Researcher: A lone histidine sits on a strand at this otherwise helical site. The target is a RelE/ParE family toxin from Hyphomicrobiales: MKHRLTPKADTDIAGILRSTRKMFGPQQVLAYAKIISDGIDMVASDPNRVNCRVQDDVGAGVKSFHLEHVSARKGSASHQLFFVLKPDEDGQEEVVILSVLHDRMTPRRRLARVLRDEEVELPTASDPRR

The starting binder is a nanobody, numbered sequentially along its chain: EVQLQASGGGLVQPGGSLRLSCAASGITVPPKIMSWYRQAPGKQREVVATIFKNNVKYYQDSVEGRFTISRDMAKNTVYLQMNSLKPEDTAVYFCNAYASGGSNSDYWGQGTQVTVSS

This is the structural model for those sequences.
């Protein structure tokens, strides 16, 4: 399936790689770049795989994929891809990678702007369970 | 078979510029990631700049602002524009491609020597 990244996702990836160099050294930069790239390809090849989790409380049709599933080793990555399926300019479905977020980040707040920019419906704030 | 041919190295004075090129052949699908590495004598090979096929770019801190990675998708070629060169940039520069497809393999080019000296 065709895919694209939002400007936010681009910025997130560059920042993650810069942080990876600072925290773990230059050898880990390429290793993590491969994990991110392979994770994007996995989502694009099957956006409904069992490791793609529904995230409707973040936004309508939003899903996530934890990058640890690229290597099938727990703890191998600390970030998740957040994505939606949207029609492209030719009307064919494409995967839109909205953002790449660290596990400790709150997706609902971090994604609000990019979801609006991509015209994705947000859940209502009046839900008492939210 | 994927093959990478790097070129554009040479001898240049401090403050000078060089443009490296790396052409990939034998590719059926554009590489997911193309990178420039360098290795100075007695040092480990290190990543200098990386470009994803979606045009996300990464630079090592020591070269950011001076070096620019780019690519031509039609030619399967990656470039490294190196400005404001310093003696510390002296190294053999290697290109690397991380290819997509069934095996997700790394491919390395032969190095090209960059020497920054008066």
């Amino acid at each position: 399936m065709k895919h694209r990244l939002t400007p936010k996702a681009d910025t997130d990836i560059a920042g993650i790689l810069r942080s990876t160099r600072k925290m773990f050294g230059p050898q880990q930069v390429l290793a993590y770049a491969k994990i991110i790239s392979d994770g994007i390809d996995m989502v694009a090849s099957d956006p409904n795989r069992v490791n793609c989790r529904v995230q409707d409380d973040v936004g309508a049709g939003v899903k996530s994929f934890h990058l640890e599933h690229v290597s099938a080793r727990k703890g191998s990555a600390s970030h998740q891809l957040f994505f939606v399926l949207k029609p492209d300019e030719d009307g064919q479905e494409e995967v839109v990678i909205l953002s790449v977020l660290h596990d400790r980040m709150t997706p609902r707040r971090r994604l609000a702007r990019v979801l609006r920019d991509e015209e994705v419906e947000l859940p209502t704030a009046s839900d008492p369970r939210r | 078979e994927v093959q990478l041919q790097a070129s554009g190295g040479g001898l240049v004075q401090p403050g000078g510029s060089l443009r490296l090129s790396c052409a990939a052949s034998g590719i059926t699908v554009p590489p997911k990631i193309m990178s420039w590495y360098r290795q100075a004598p007695g040092k480990q090979r290190e990543v200098v700049a990386t470009i994803f096929k979606n045009n996300v770019k990464y630079y090592q801190d020591s070269v950011e602002g001076r070096f620019t990675i780019s690519r031509d998708m039609a030619k399967n070629t990656v470039y490294l524009q190196m400005n404001s060169l310093k003696p510390e940039d002296t190294a053999v520069y290697f290109c690397n491609a991380y290819a997509s497809g069934g095996s997700n393999s790394d491919y390395w080019g032969q190095g090209t020597q960059v020497t920054v000296s008066s």

Modeller: Every structure and binding outcome here is a computer prediction, not a measurement.

Researcher: The first candidate is Y58N in CDR2, where tyrosine rests on target L17 and V29. Does it bind better or worse?

Modeller: Better, as predicted, so it becomes the running best. Asparagine keeps V29, while binder N54 gains a hydrogen bond to target D10 and binder D61 loses its salt bridge to target R18. The smaller side chain may let the binder settle differently.

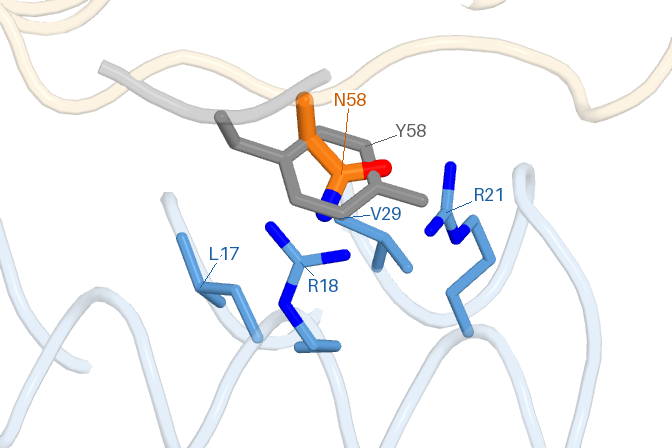
Y58N near target L17, R18, R21 and V29, with the old side chain gray, the new orange and target residues blue. The close-ups each come from a single predicted structure, whose polar contacts are dashed; a bond that most other predictions lack is treated as absent in the text.

Researcher: CDR2's F52 lies against target I13, L17 and A33. Does F52D weaken the hold?

Modeller: Yes, the predicted hold is far weaker, and no reliable pose emerges. Burying a charge against hydrophobic residues is probably costly.

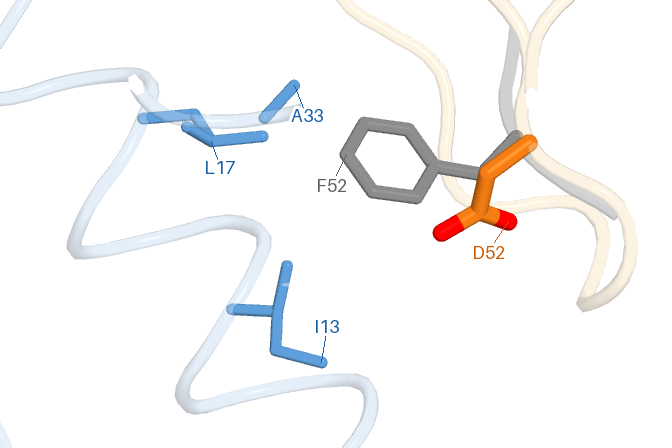
F52D near target I13, L17 and A33.

Researcher: I33 in CDR1 contacts target A33 and K34. Does I33E gain binding?

Modeller: No, it loses predicted binding heavily, leaving the placement uncertain. Despite the nearby lysine, this spot seems to need nonpolar packing.

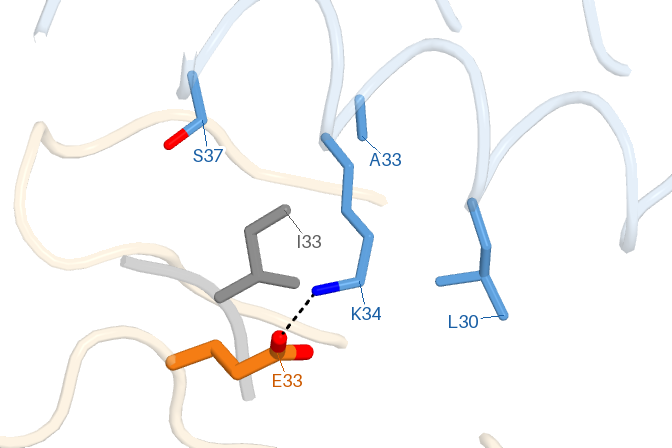
I33E beside target L30, A33, K34 and S37.

Researcher: CDR3's Y98 leans on target K34 and D38, hydrogen bonding to the latter. Is Y98W better or worse?

Modeller: Far worse in the prediction, with no trustworthy arrangement. Tryptophan lacks the hydroxyl and may be too bulky.

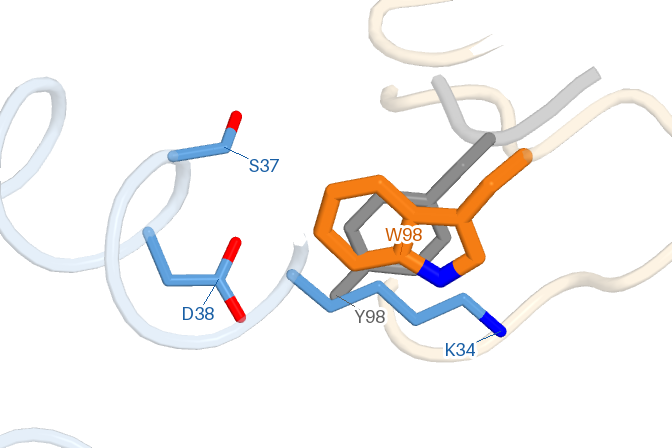
Y98W near target K34, S37 and D38.

Researcher: N54 in CDR2 touches target L5 and hydrogen bonds to D10. Does N54H loosen the grip?

Modeller: No, the modelled grip is about the same, and the edit is left behind. Histidine makes no lasting contact, and binder K32 loses its salt bridge to target D38, so those interactions look dispensable.

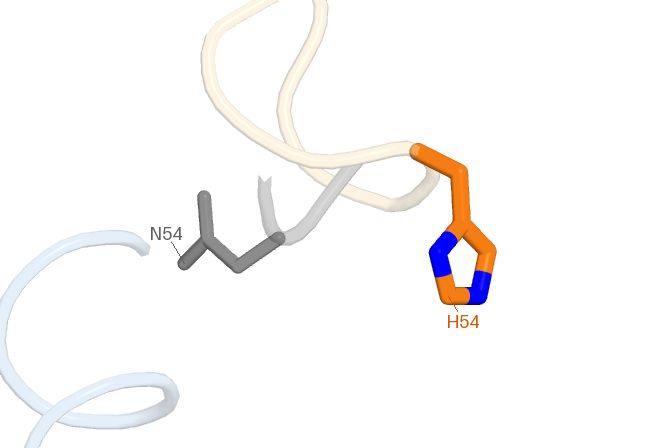
N54H, with the old binder overlaid on the new pose and no target residue close enough to draw.

Researcher: CDR2's V56 sits against target I13 and A14. Is V56T a gain-of-binding variant?

Modeller: No, it is expected to lose binding. Threonine keeps no consistent contact, and binder N54 loses its bond to target D10. The shape is similar, so the hydroxyl likely suits this nonpolar patch poorly.

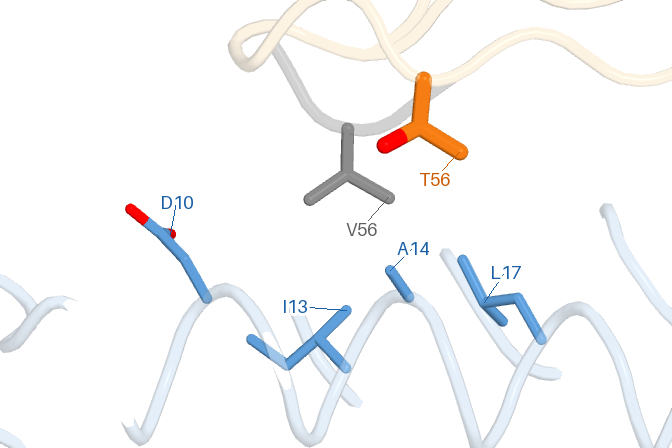
V56T near target D10, I13, A14 and L17.

Researcher: K32 in CDR1 touches target S37 and forms salt bridges with D38 and D41. How does K32Q compare with the running best?

Modeller: Worse; predicted binding drops. Glutamine retains only S37, suggesting that this acidic patch needs a positive partner.

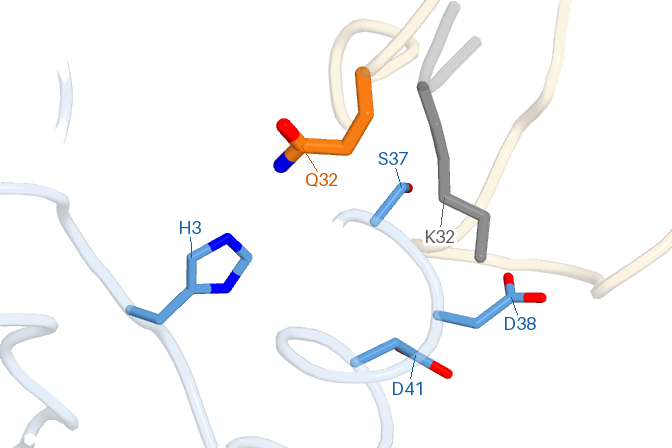
K32Q near target H3, S37, D38 and D41.

Researcher: Does K32R, replacing that same lysine, reduce the hold?

Modeller: No, the computed hold becomes firmer, making this the running best. The pose shifts, and arginine keeps the salt bridge to target D41, though not D38, while hydrogen bonding to H3 and S37 and resting on I40. Its broad, charged tip probably reaches more partners at once.

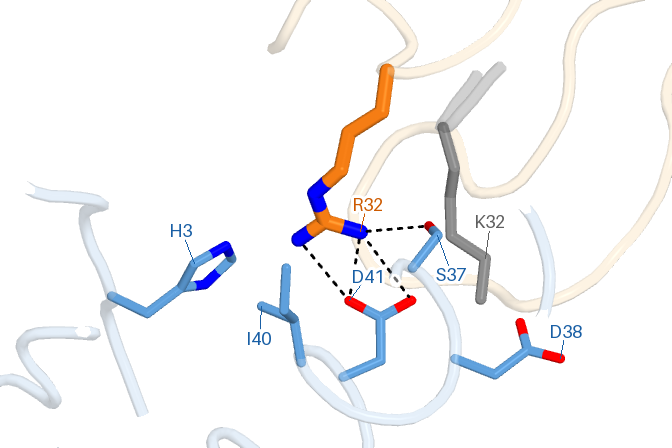
K32R among target H3, S37, D38, I40 and D41.

Researcher: T50 in CDR2 only grazes target L30. Does T50R gain binding?

Modeller: No, the predicted loss is large, and the complex has no dependable pose. There may be no room for a long, charged side chain beside that leucine.

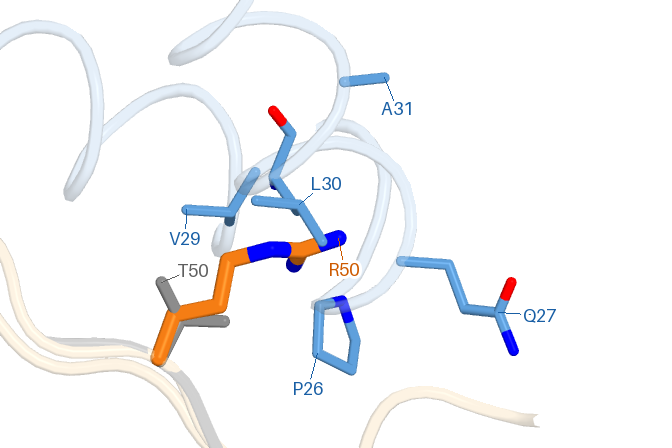
T50R overlaid on the earlier design's pose, near target P26, Q27, V29, L30 and A31.

Researcher: CDR3's S103 just brushes target D41. Is S103R better or worse?

Modeller: Neither, it is predicted to be about the same. Arginine finds no stable partner, perhaps staying in solvent, and the running best stands.

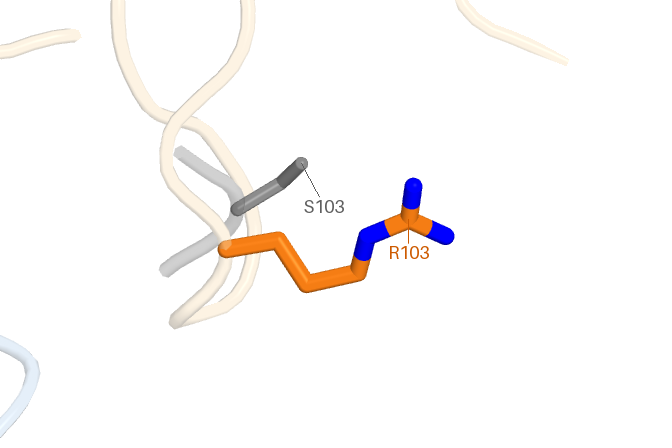
S103R, with no target residue close enough to draw.

Researcher: Next door, binder N104 rests on target D38. Does N104H weaken the hold?

Modeller: No, the modelled hold is essentially unaffected, so asparagine stays. Histidine keeps the contact and adds a hydrogen bond to D38, which may merely replace one with water.

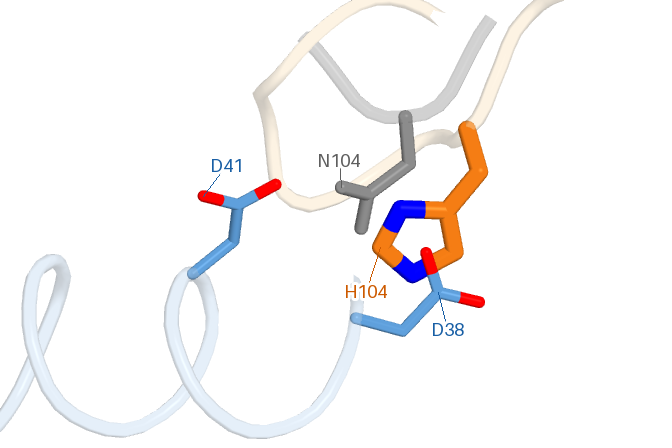
N104H beside target D38 and D41.

Researcher: Binder F52 now lies on target L17, V29 and A33. Should F52L count as a gain?

Modeller: No, it loses predicted binding, though less than with aspartate. Leucine only skims target I13, L17 and A33, so the patch seems to need the ring's size as well as its nonpolar character.

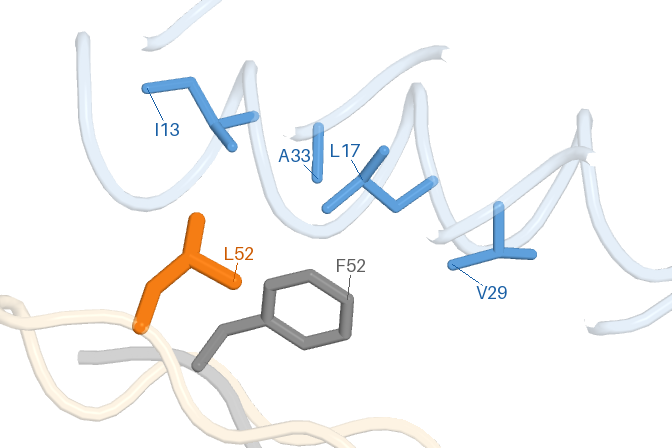
F52L near target I13, L17, V29 and A33.

Researcher: Binder I33 still contacts target A33 and K34. Is I33M better or worse?

Modeller: Neither; expected binding is about level, and isoleucine stays. Methionine keeps both contacts, with small rearrangements elsewhere. Unlike glutamate, it presumably supplies the nonpolar surface required.

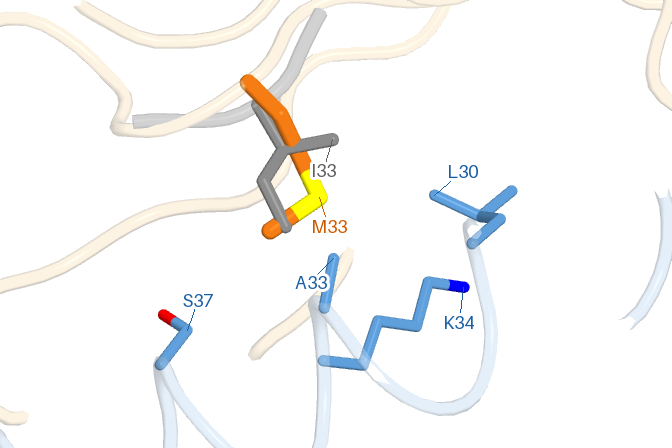
I33M beside target L30, A33, K34 and S37.

Researcher: Binder N54 now hydrogen bonds to the backbone of target D10. Does N54D reduce the hold?

Modeller: No, the predicted hold is firmer, and this becomes the running best. Aspartate, like histidine, makes no persistent target contact, while binder F52 trades target V29 for I13. The contacts don't explain the gain.

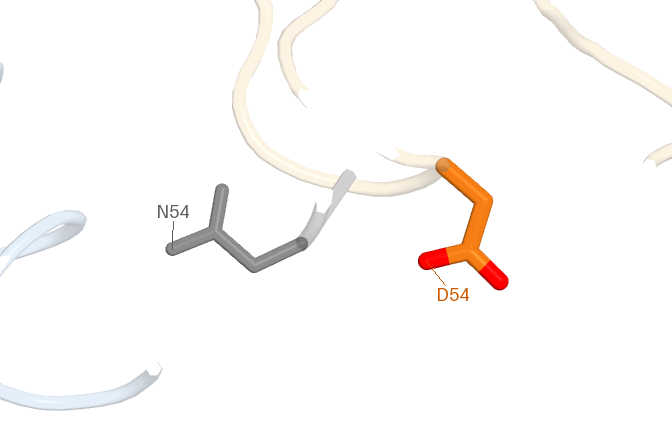
N54D, with the old binder overlaid on the new pose and no target residue close enough to draw.

Researcher: Binder N58 now rests on target P26 and V29, hydrogen bonding to R21 and the P26 backbone. Does the reversion N58Y gain binding?

Modeller: No, it loses binding in the prediction. Tyrosine lies on target L17 and V29 again, without either hydrogen bond. Both comparisons suggest that the compact amide fits better here.

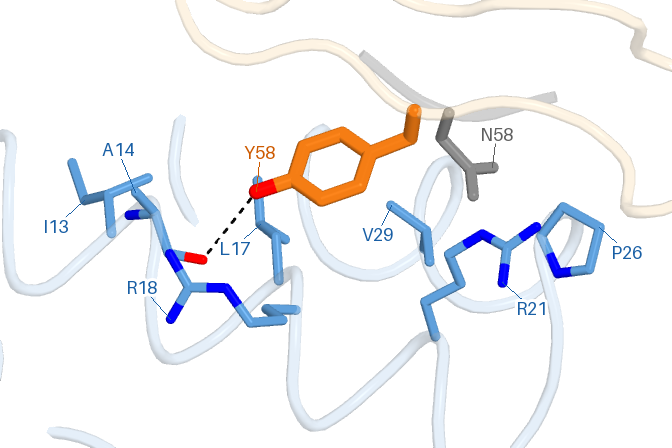
N58Y near target L17, R21, P26 and V29.

Researcher: Which design is best overall?

Modeller: The one carrying Y58N, K32R and N54D, predicted to bind far better than the start, with a confidently modelled interface: EVQLQASGGGLVQPGGSLRLSCAASGITVPPRIMSWYRQAPGKQREVVATIFKDNVKNYQDSVEGRFTISRDMAKNTVYLQMNSLKPEDTAVYFCNAYASGGSNSDYWGQGTQVTVSS

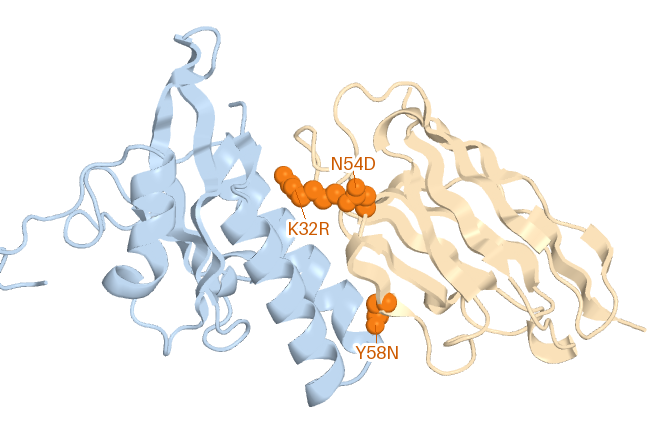
The final complex, target pale blue and binder pale orange, with side chains that differ from the start as orange spheres.

Researcher: What does this target want from a binder?

Modeller: The predictions favor a nonpolar center: binder F52 over target I13, L17 and A33, binder V56 against target A14 and L17, and isoleucine or methionine at binder position 33.

Around it, they favor arginine at binder position 32 for target H3, S37 and D41, tyrosine at 98 for K34 and D38, and asparagine at 58 for R21 and P26. Aspartate is preferred at 54, for unclear reasons. The final model also has salt bridges from binder K53 to target D10, binder D61 and E64 to target R21, and binder D106 to target K34, though no edit tests them.

They disfavor charged or polar groups in the center, a smaller side chain at binder position 52, a neutral one at 32, and extra bulk at 50, 58 or 98.